# Design review: a minibinder against RecR

The target was recombination protein RecR from Chloroherpeton thalassium.

Target sequence: MRYTSHAVETLIDEFAKLPGIGRKTAQRLTMFILHEEKEKVESLAQALLDLKNKVSYCSLCQNVTDKEIDPCNICTSVKRDKRVVCVVEAPNDVLAFEKTNQYNGLYHVLHGVISPLDGVGPDDLKVKELIHRLSETDPETSIKEVILAINPTVEGETTVLYLSKLLKPLGVKVTRIARGIPIGTELEYIDDATLTRALEGRSEL

Starting binder: GKRLTAERVQRWMEFFEELFEEYMEELRERIERYRRERDRSRDEDERERLERIIEQLKESGEFDRAINAEFMRRLERKKEELEREERRRR

Predicted starting complex, target first:
Amino acid sequence: MRYTSHAVETLIDEFAKLPGIGRKTAQRLTMFILHEEKEKVESLAQALLDLKNKVSYCSLCQNVTDKEIDPCNICTSVKRDKRVVCVVEAPNDVLAFEKTNQYNGLYHVLHGVISPLDGVGPDDLKVKELIHRLSETDPETSIKEVILAINPTVEGETTVLYLSKLLKPLGVKVTRIARGIPIGTELEYIDDATLTRALEGRSEL
Amino acid sequence: GKRLTAERVQRWMEFFEELFEEYMEELRERIERYRRERDRSRDEDERERLERIIEQLKESGEFDRAINAEFMRRLERKKEELEREERRRR
């Protein structure tokens, strides 16, 4: 059903483009915003713009960071073991590991996995950036271990095999988290104890 | 990035098939090394530990084979999809 306002229909259409949001939900969200205080709506709009304007990827680990903070706070932390890098698919996986308080190394975010159905090939991932990091030769700062903490999906397992092939010749220890995590599970939704056990049970590839 | 084509997907299929074959050969060699160590051991607890490791590696290999088969099916379907699109443009 069409409303009489172009602005209302436009916002419904924009919300409906979001994953997991159908037209009925988009209408409900739009009507909520219509009745919300203007100042709160302006704050929401500004947060959306700031996300696109003030956020970038860390030059070392490719995690999200404010543009003014690069390399990010994790990469520059003096308390962290900079010789160990945990490779994850997405920024939310970094948050999952940080929540455990059981990991003291660095991260690398691939921003995806090899996925034929989505048209994502090896060149579409932040792999070149990882290889560049691993080329550091200073004994005190060179990376000694790469932990592959990729979701246990068909695409994830394939990505692990691909990365193992590329990384092993570089002379670093390559490990993967334990396969005790059920297939189809995303790390960001798993409980802290299970993720900690998977990390502790990691195996050399 | 570059536009995805059926030819590019075919190259991915060839690359990943070779990658998987190399992985399975390495896994087989690891299993054989553990078998030899098991056969040399006189300690029953150590033999049982090695046997469990061998079984875990064999199960991992079966899982990895199933994963690779499904991944190759996905590549084949994507290639066929792209070939249909390319034919429609001609």
């Amino acid at each position: 059903m069409r409303y009489t306002s172009h602005a209302v229909e436009t916002l419904i259409d924009e919300f409906a483009k979001l994953p997991g949001i159908g037209r009925k939900t988009a209408q409900r969200l739009t009507m909520f915003i219509l009745h919300e205080e203007k100042e709160k709506v302006e704050s929401l709009a500004q947060a959306l713009l700031d996300l696109k304007n003030k956020v970038s990827y860390c030059s070392l680990c490719q995690n999200v960071t404010d543009k003014e903070i690069d390399p990010c706070n994790i990469c520059t932390s003096v308390k962290r073991d900079k010789r160990v890098v945990c490779v994850v698919e997405a920024p939310n996986d970094v948050l999952a590991f940080e929540k455990t308080n059981q990991y003291n190394g660095l991260y690398h975010v691939l921003h995806g996995v090899i996925s034929p159905l989505d048209g994502v090939g090896p060149d579409d991932l932040k792999v070149k950036e990882l290889i560049h990091r691993l080329s550091e030769t200073d004994p005190e700062t060179s990376i000694k271990e790469v932990i592959l903490a990729i979701n246990p999906t068909v695409e994830g397992e394939t990505t692990v095999l691909y990365l193992s092939k590329l990384l092993k010749p570089l002379g670093v220890k390559v490990t993967r988290i334990a396969r005790g995590i059920p297939i189809g599970t995303e790390l960001e939704y798993i409980d802290d104890a299970t993720l900690t056990r998977a990390l502790e049970g990691r195996s050399e590839l | 990035g570059k536009r995805l084509t059926a030819e590019r997907v075919q190259r991915w299929m060839e690359f990943f098939e070779e990658l998987f074959e190399e992985y399975m050969e390495e896994l087989r060699e690891r299993i054989e090394r553990y078998r030899r160590e098991r056969d040399r051991s006189r300690d029953e607890d150590e033999r049982e530990r090695l046997e469990r490791i061998i079984e875990q590696l064999k199960e991992s290999g079966e899982f990895d084979r199933a994963i690779n088969a499904e991944f190759m099916r996905r590549l084949e379907r994507k290639k066929e999809e792209l070939e249909r699109e390319e034919r429609r443009r001609r």

All structures and binding effects described here were predicted by computation, not measured.

## 1. E26->D, Q56->D, S60->T, F63->Y

This mutant was predicted to bind better than the start and became the incumbent. Binder Y63 kept the ring's contacts with target E157, R179 and I183 and added a hydrogen bond to E157, a plausible but unisolated source of the gain. Binder T60 lost serine's hydrogen bond to target R179, while positions 26 and 56 made no lasting contact.

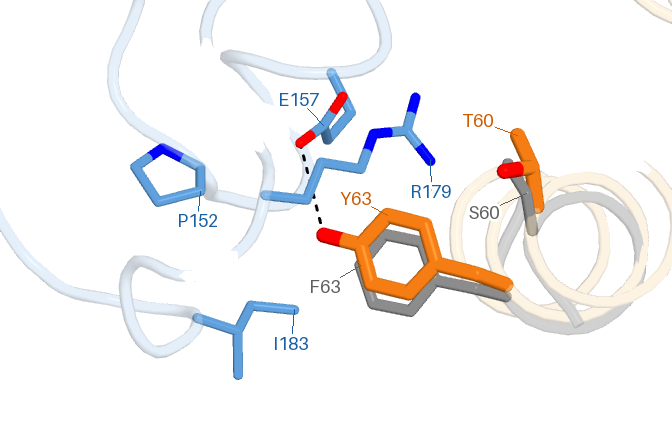
F63->Y and S60->T, old side chains gray and new orange, with target P152, E157, R179 and I183 in blue. In every panel, a dashed line is a polar contact in that particular model; some don't hold up in repeat predictions, and the text doesn't count them.

## 2. F20->M, T60->S, Y63->F, R90->Q

Following these mutations, predicted binding was reduced, and the incumbent stayed. Binder S60 recovered its hydrogen bond to target R179, but F63 lost the bond to target E157 and the contact with I183, suggesting that tyrosine mattered more than serine. Binder position 20 still only grazed target L161, and position 90 remained unengaged.

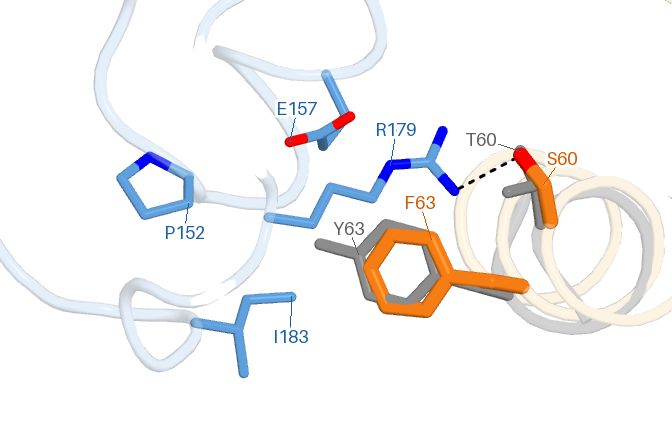
Y63->F and T60->S beside target P152, E157, R179 and I183.

## 3. W12->Y, R74->A

Under W12->Y and R74->A, computed affinity fell sharply, and both were discarded. The binder's smaller ring at 12 left target G121 and P122 for P116. Alanine could not replace binder R74's salt bridge to target E155 or its contact with V154. Binder Y63 also lost its hydrogen bond. Either mutation could have caused the fall.

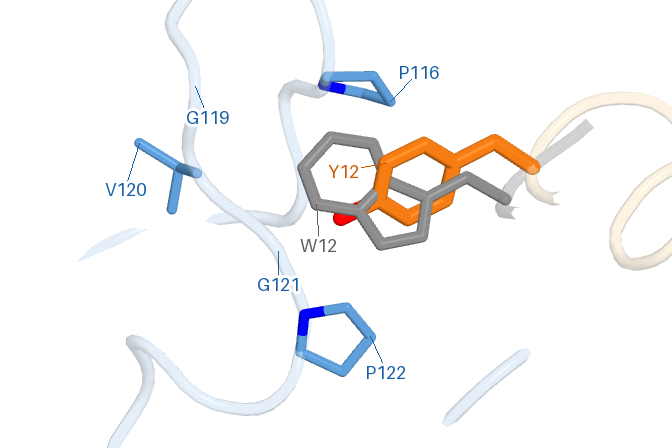
W12->Y among target P116, G119, V120, G121 and P122.

## 4. L19->D, Y23->L

Consider L19->D with Y23->L, which worsened modelled binding and were dropped. Binder D19 formed a salt bridge with target K165 but gave up leucine's contacts with target L161 and Y162. Binder L23 still met target L161 and added K165, while binder Y63 lost its hydrogen bond. The new charge pair may have been poor compensation for nonpolar burial.

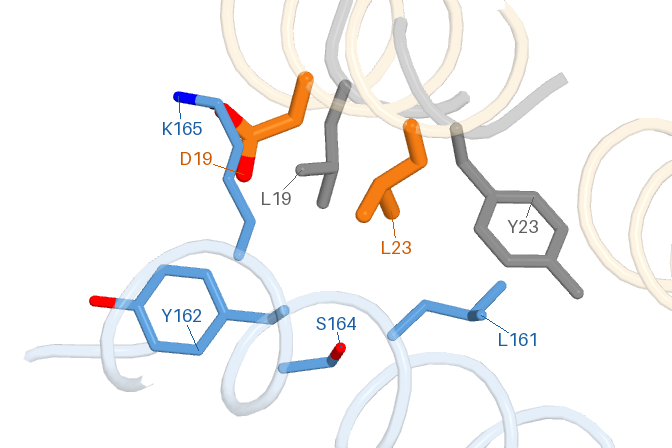
L19->D and Y23->L near target L161, Y162, S164 and K165.

## 5. Y23->H, R74->K

This mutant was predicted to associate more readily than the incumbent and replaced it. Binder H23 lay against target L161, as tyrosine had. Binder K74 preserved the salt bridge to target E155 while shifting from V154 to P116. A like-charge approach between binder D64 and target E157 also disappeared, perhaps easing repulsion. Neither mutation was tested alone.

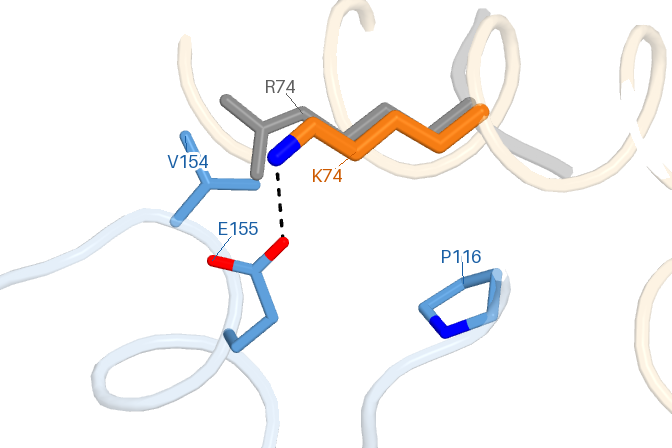
R74->K with target P116, V154 and E155.

## 6. E21->R, E32->R, K74->R, K78->E

Relative to the incumbent, this mutant was expected to bind worse and was set aside. Binder R74 returned from target P116 to V154, still paired with E155. Binder E78 only brushed target P116 and L117, where lysine had rested on P116. Binder positions 21 and 32 stayed unengaged, and new polar contacts from binder K2 to target D123 and D124 did not rescue the combination.

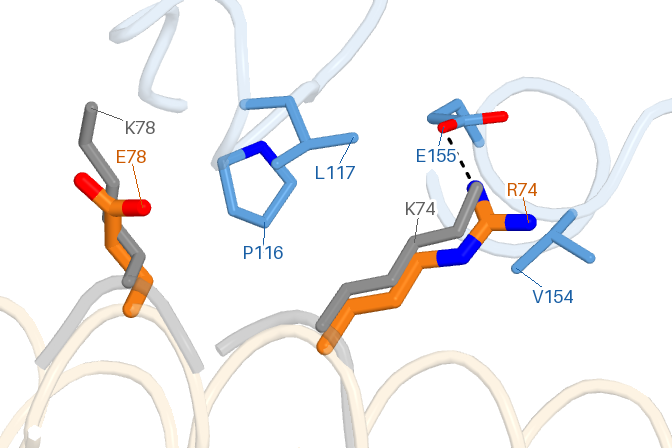
K74->R and K78->E near target P116, L117, V154 and E155.

## 7. H23->Y, F71->Y

The verdict on this pair was far worse predicted binding, so the incumbent stood. The complex could not be modelled reliably, leaving the new contacts unknown. Binder F71 had sat among target I114, P116, V154 and T158, a largely nonpolar patch where burying a hydroxyl could be costly. Earlier designs had tolerated Y23, which cast suspicion on Y71 without isolating it.

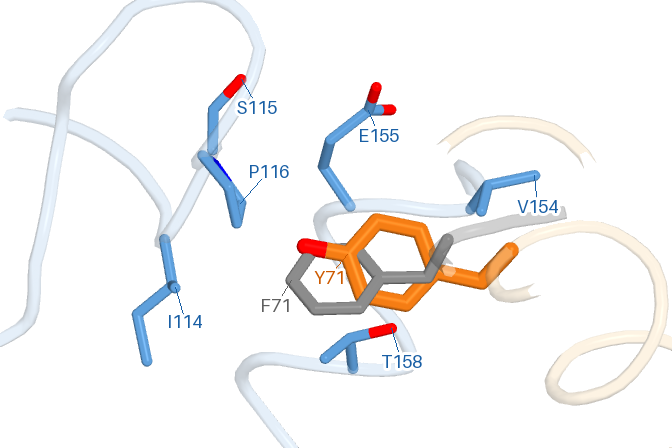
F71->Y with target I114, S115, P116, V154, E155 and T158.

## 8. K78->G

Following K78->G, predicted binding was slightly enhanced, and the mutation was kept. Glycine gave up lysine's contact with target P116 and only skimmed L117. Elsewhere, binder L4 and V9 settled against target L117 and binder W12 reached P116, although binder F71 lost target I114. Removing the long side chain may have let the binder reseat on this target segment.

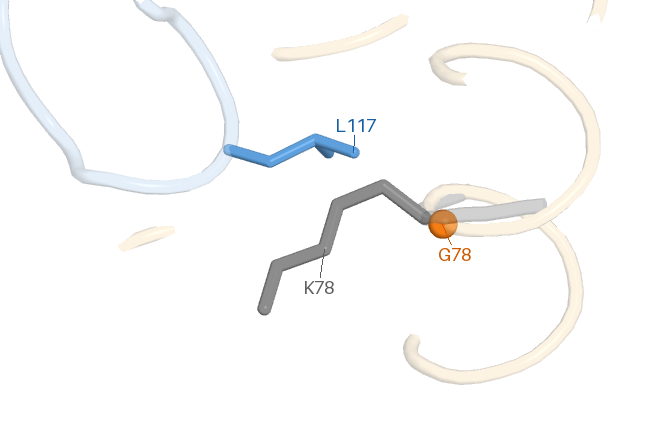
K78->G near target L117, with the old binder overlaid on the new pose.

## 9. D64->E

Under D64->E, computed affinity held roughly steady, and D64 was retained. The binder's aspartate had formed a salt bridge with target R176, whereas the longer glutamate merely grazed target R179. Target K165 switched partners from binder E22 to D26. The R176 bridge therefore appeared dispensable.

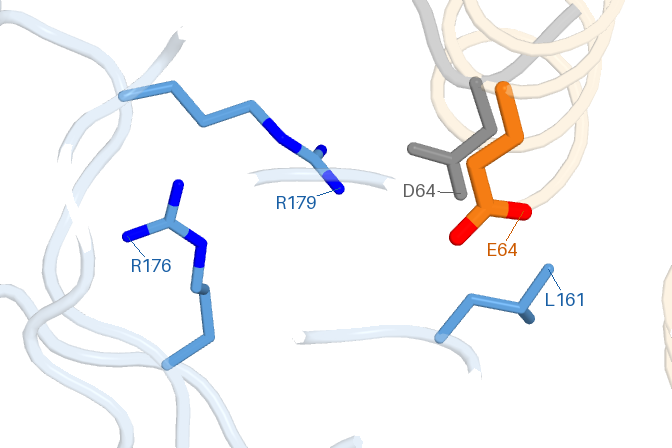
D64->E beside target L161, R176 and R179.

## 10. H23->F, Y63->W

Consider H23->F with Y63->W, which weakened predicted binding and were not adopted. Binder W63 still covered target E157, R179 and I183 but lacked tyrosine's hydrogen bond to E157. Binder F23 kept target L161 and added L205. Extra aromatic surface apparently did not replace the bond, though either mutation could have contributed.

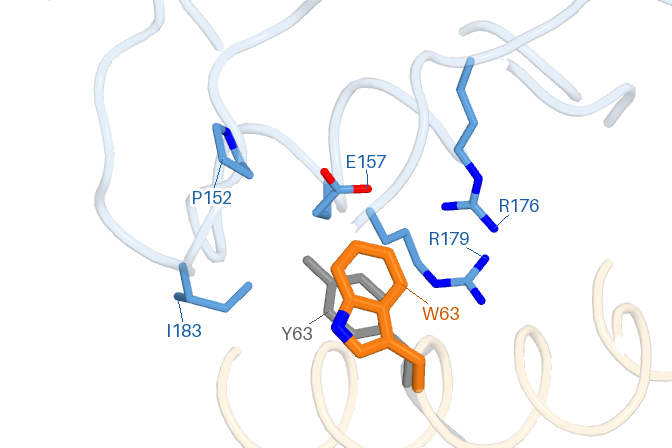
Y63->W among target P152, E157, R176, R179 and I183.

## 11. L75->Q

In the predictions, the L75->Q mutant probably associated less readily than the incumbent, which stayed. Binder Q75 touched target P116 and L117 just as leucine had, but a polar amide plausibly suited those nonpolar side chains less well. Among other shifts, binder D64 lost its salt bridge to target R176.

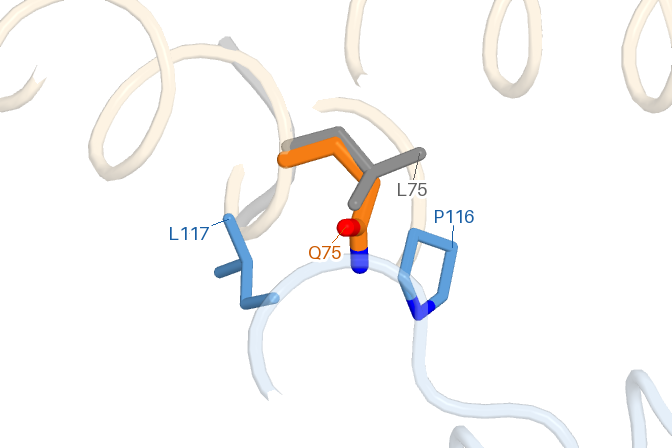
L75->Q beside target P116 and L117.

## 12. E21->R, T60->A

Relative to the incumbent, this mutant was predicted to bind slightly better and took its place. Binder A60 rested against target R179, replacing a hydrogen bond that T60 had by then formed. Binder position 21 made no lasting contact either way, and the bridge from binder D64 to target R176 disappeared. The contacts did not explain the gain.

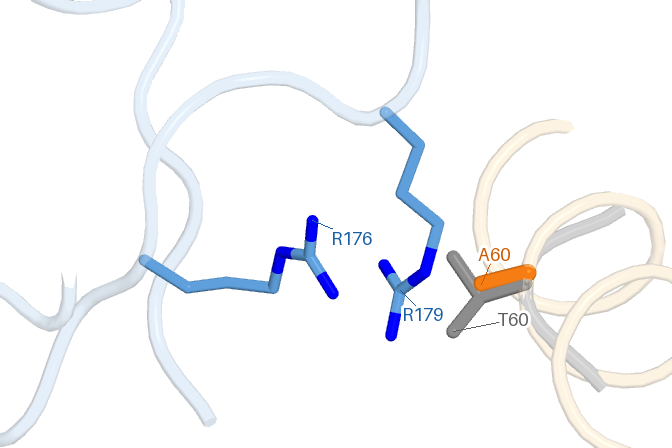
T60->A near target R176 and R179.

## 13. A60->T, F71->L

The upshot for this pair was about the same predicted binding, and neither mutation was carried forward. Binder T60 restored the hydrogen bond to target R179, while binder D64 lost its salt bridge to that residue. Binder L71 kept target V154 and T158 but lost P116, suggesting that a nonpolar side chain could serve here without a ring.

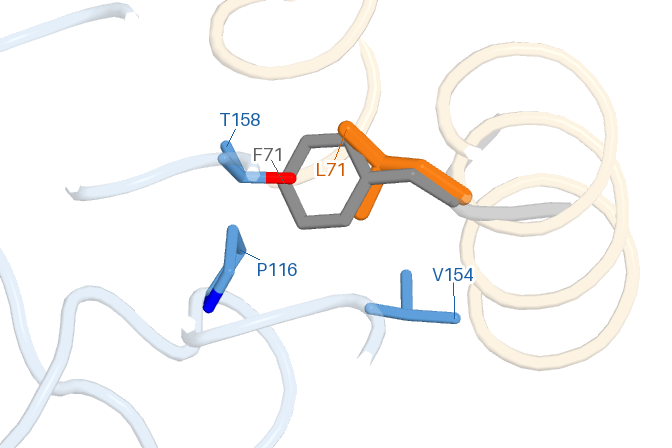
F71->L with target P116, V154 and T158.

## 14. R30->H, L75->F

Following R30->H and L75->F, modelled binding was greatly reduced, and both were rejected. The binder's shorter H30 lost arginine's hydrogen bond to the backbone of target E204. Binder F75 kept target P116 but lost L117, as did binder L4 and V9. The bulkier ring may have disturbed that cluster, though its effect could not be separated from the lost bond.

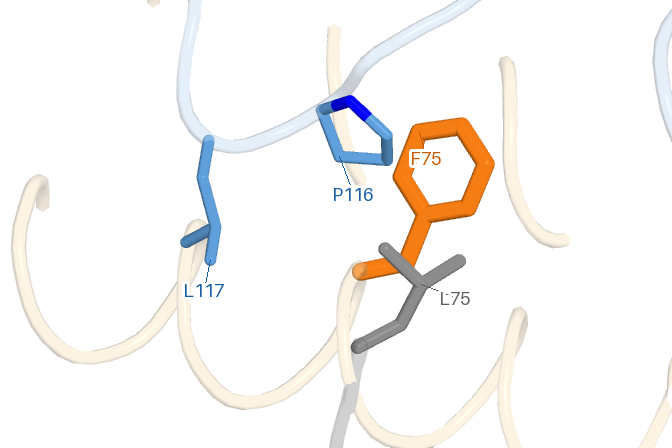
L75->F beside target P116 and L117.

## The resulting design

Mutant 12 was the overall best, predicted to bind far better than the start. It carried E21->R, Y23->H, E26->D, Q56->D, S60->A, F63->Y, R74->K and K78->G, and its interface was modelled with confidence.

Final binder: GKRLTAERVQRWMEFFEELFREHMEDLRERIERYRRERDRSRDEDERERLERIIEDLKEAGEYDRAINAEFMRKLERGKEELEREERRRR

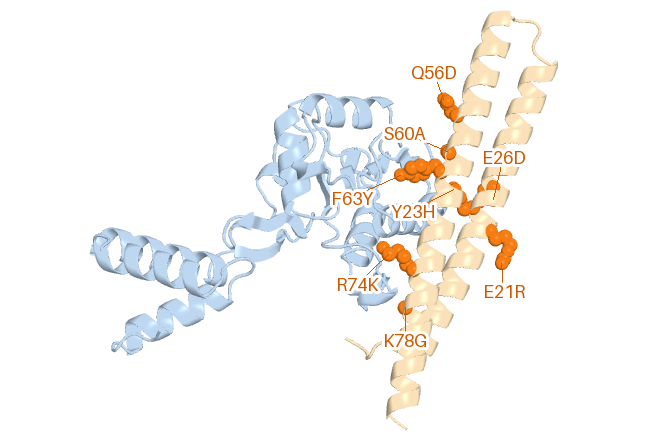
The final complex, with the target pale blue, the binder pale orange and side chains changed from the start as orange spheres.

## What RecR wanted from a binder

The predictions favored broad nonpolar coverage. Binder L4, V9 and L75 gathered around target L117, and binder W12 covered target P116, G121 and P122. On the binder's first helix, F16 met target I114 and T158, while F15, L19 and H23 lined target L161, Y162 and K165. On its second, I67 met target E157 and I183, and position 71 accepted phenylalanine or, apparently, leucine against target V154 and T158.

The favored polar contacts ran from binder Y63 to target E157, binder K74 to target E155, and binder R30 to the target E204 backbone. Salt bridges from binder E22 and D64 looked more negotiable, and small residues sufficed at binder positions 60 and 78.

The predictions leaned against glutamine at binder position 75. On evidence from combined mutations only, they also discouraged aspartate at 19, tyrosine at 71, phenylalanine at 75, removing the positive charge at 74, and replacing W12, R30 or Y63.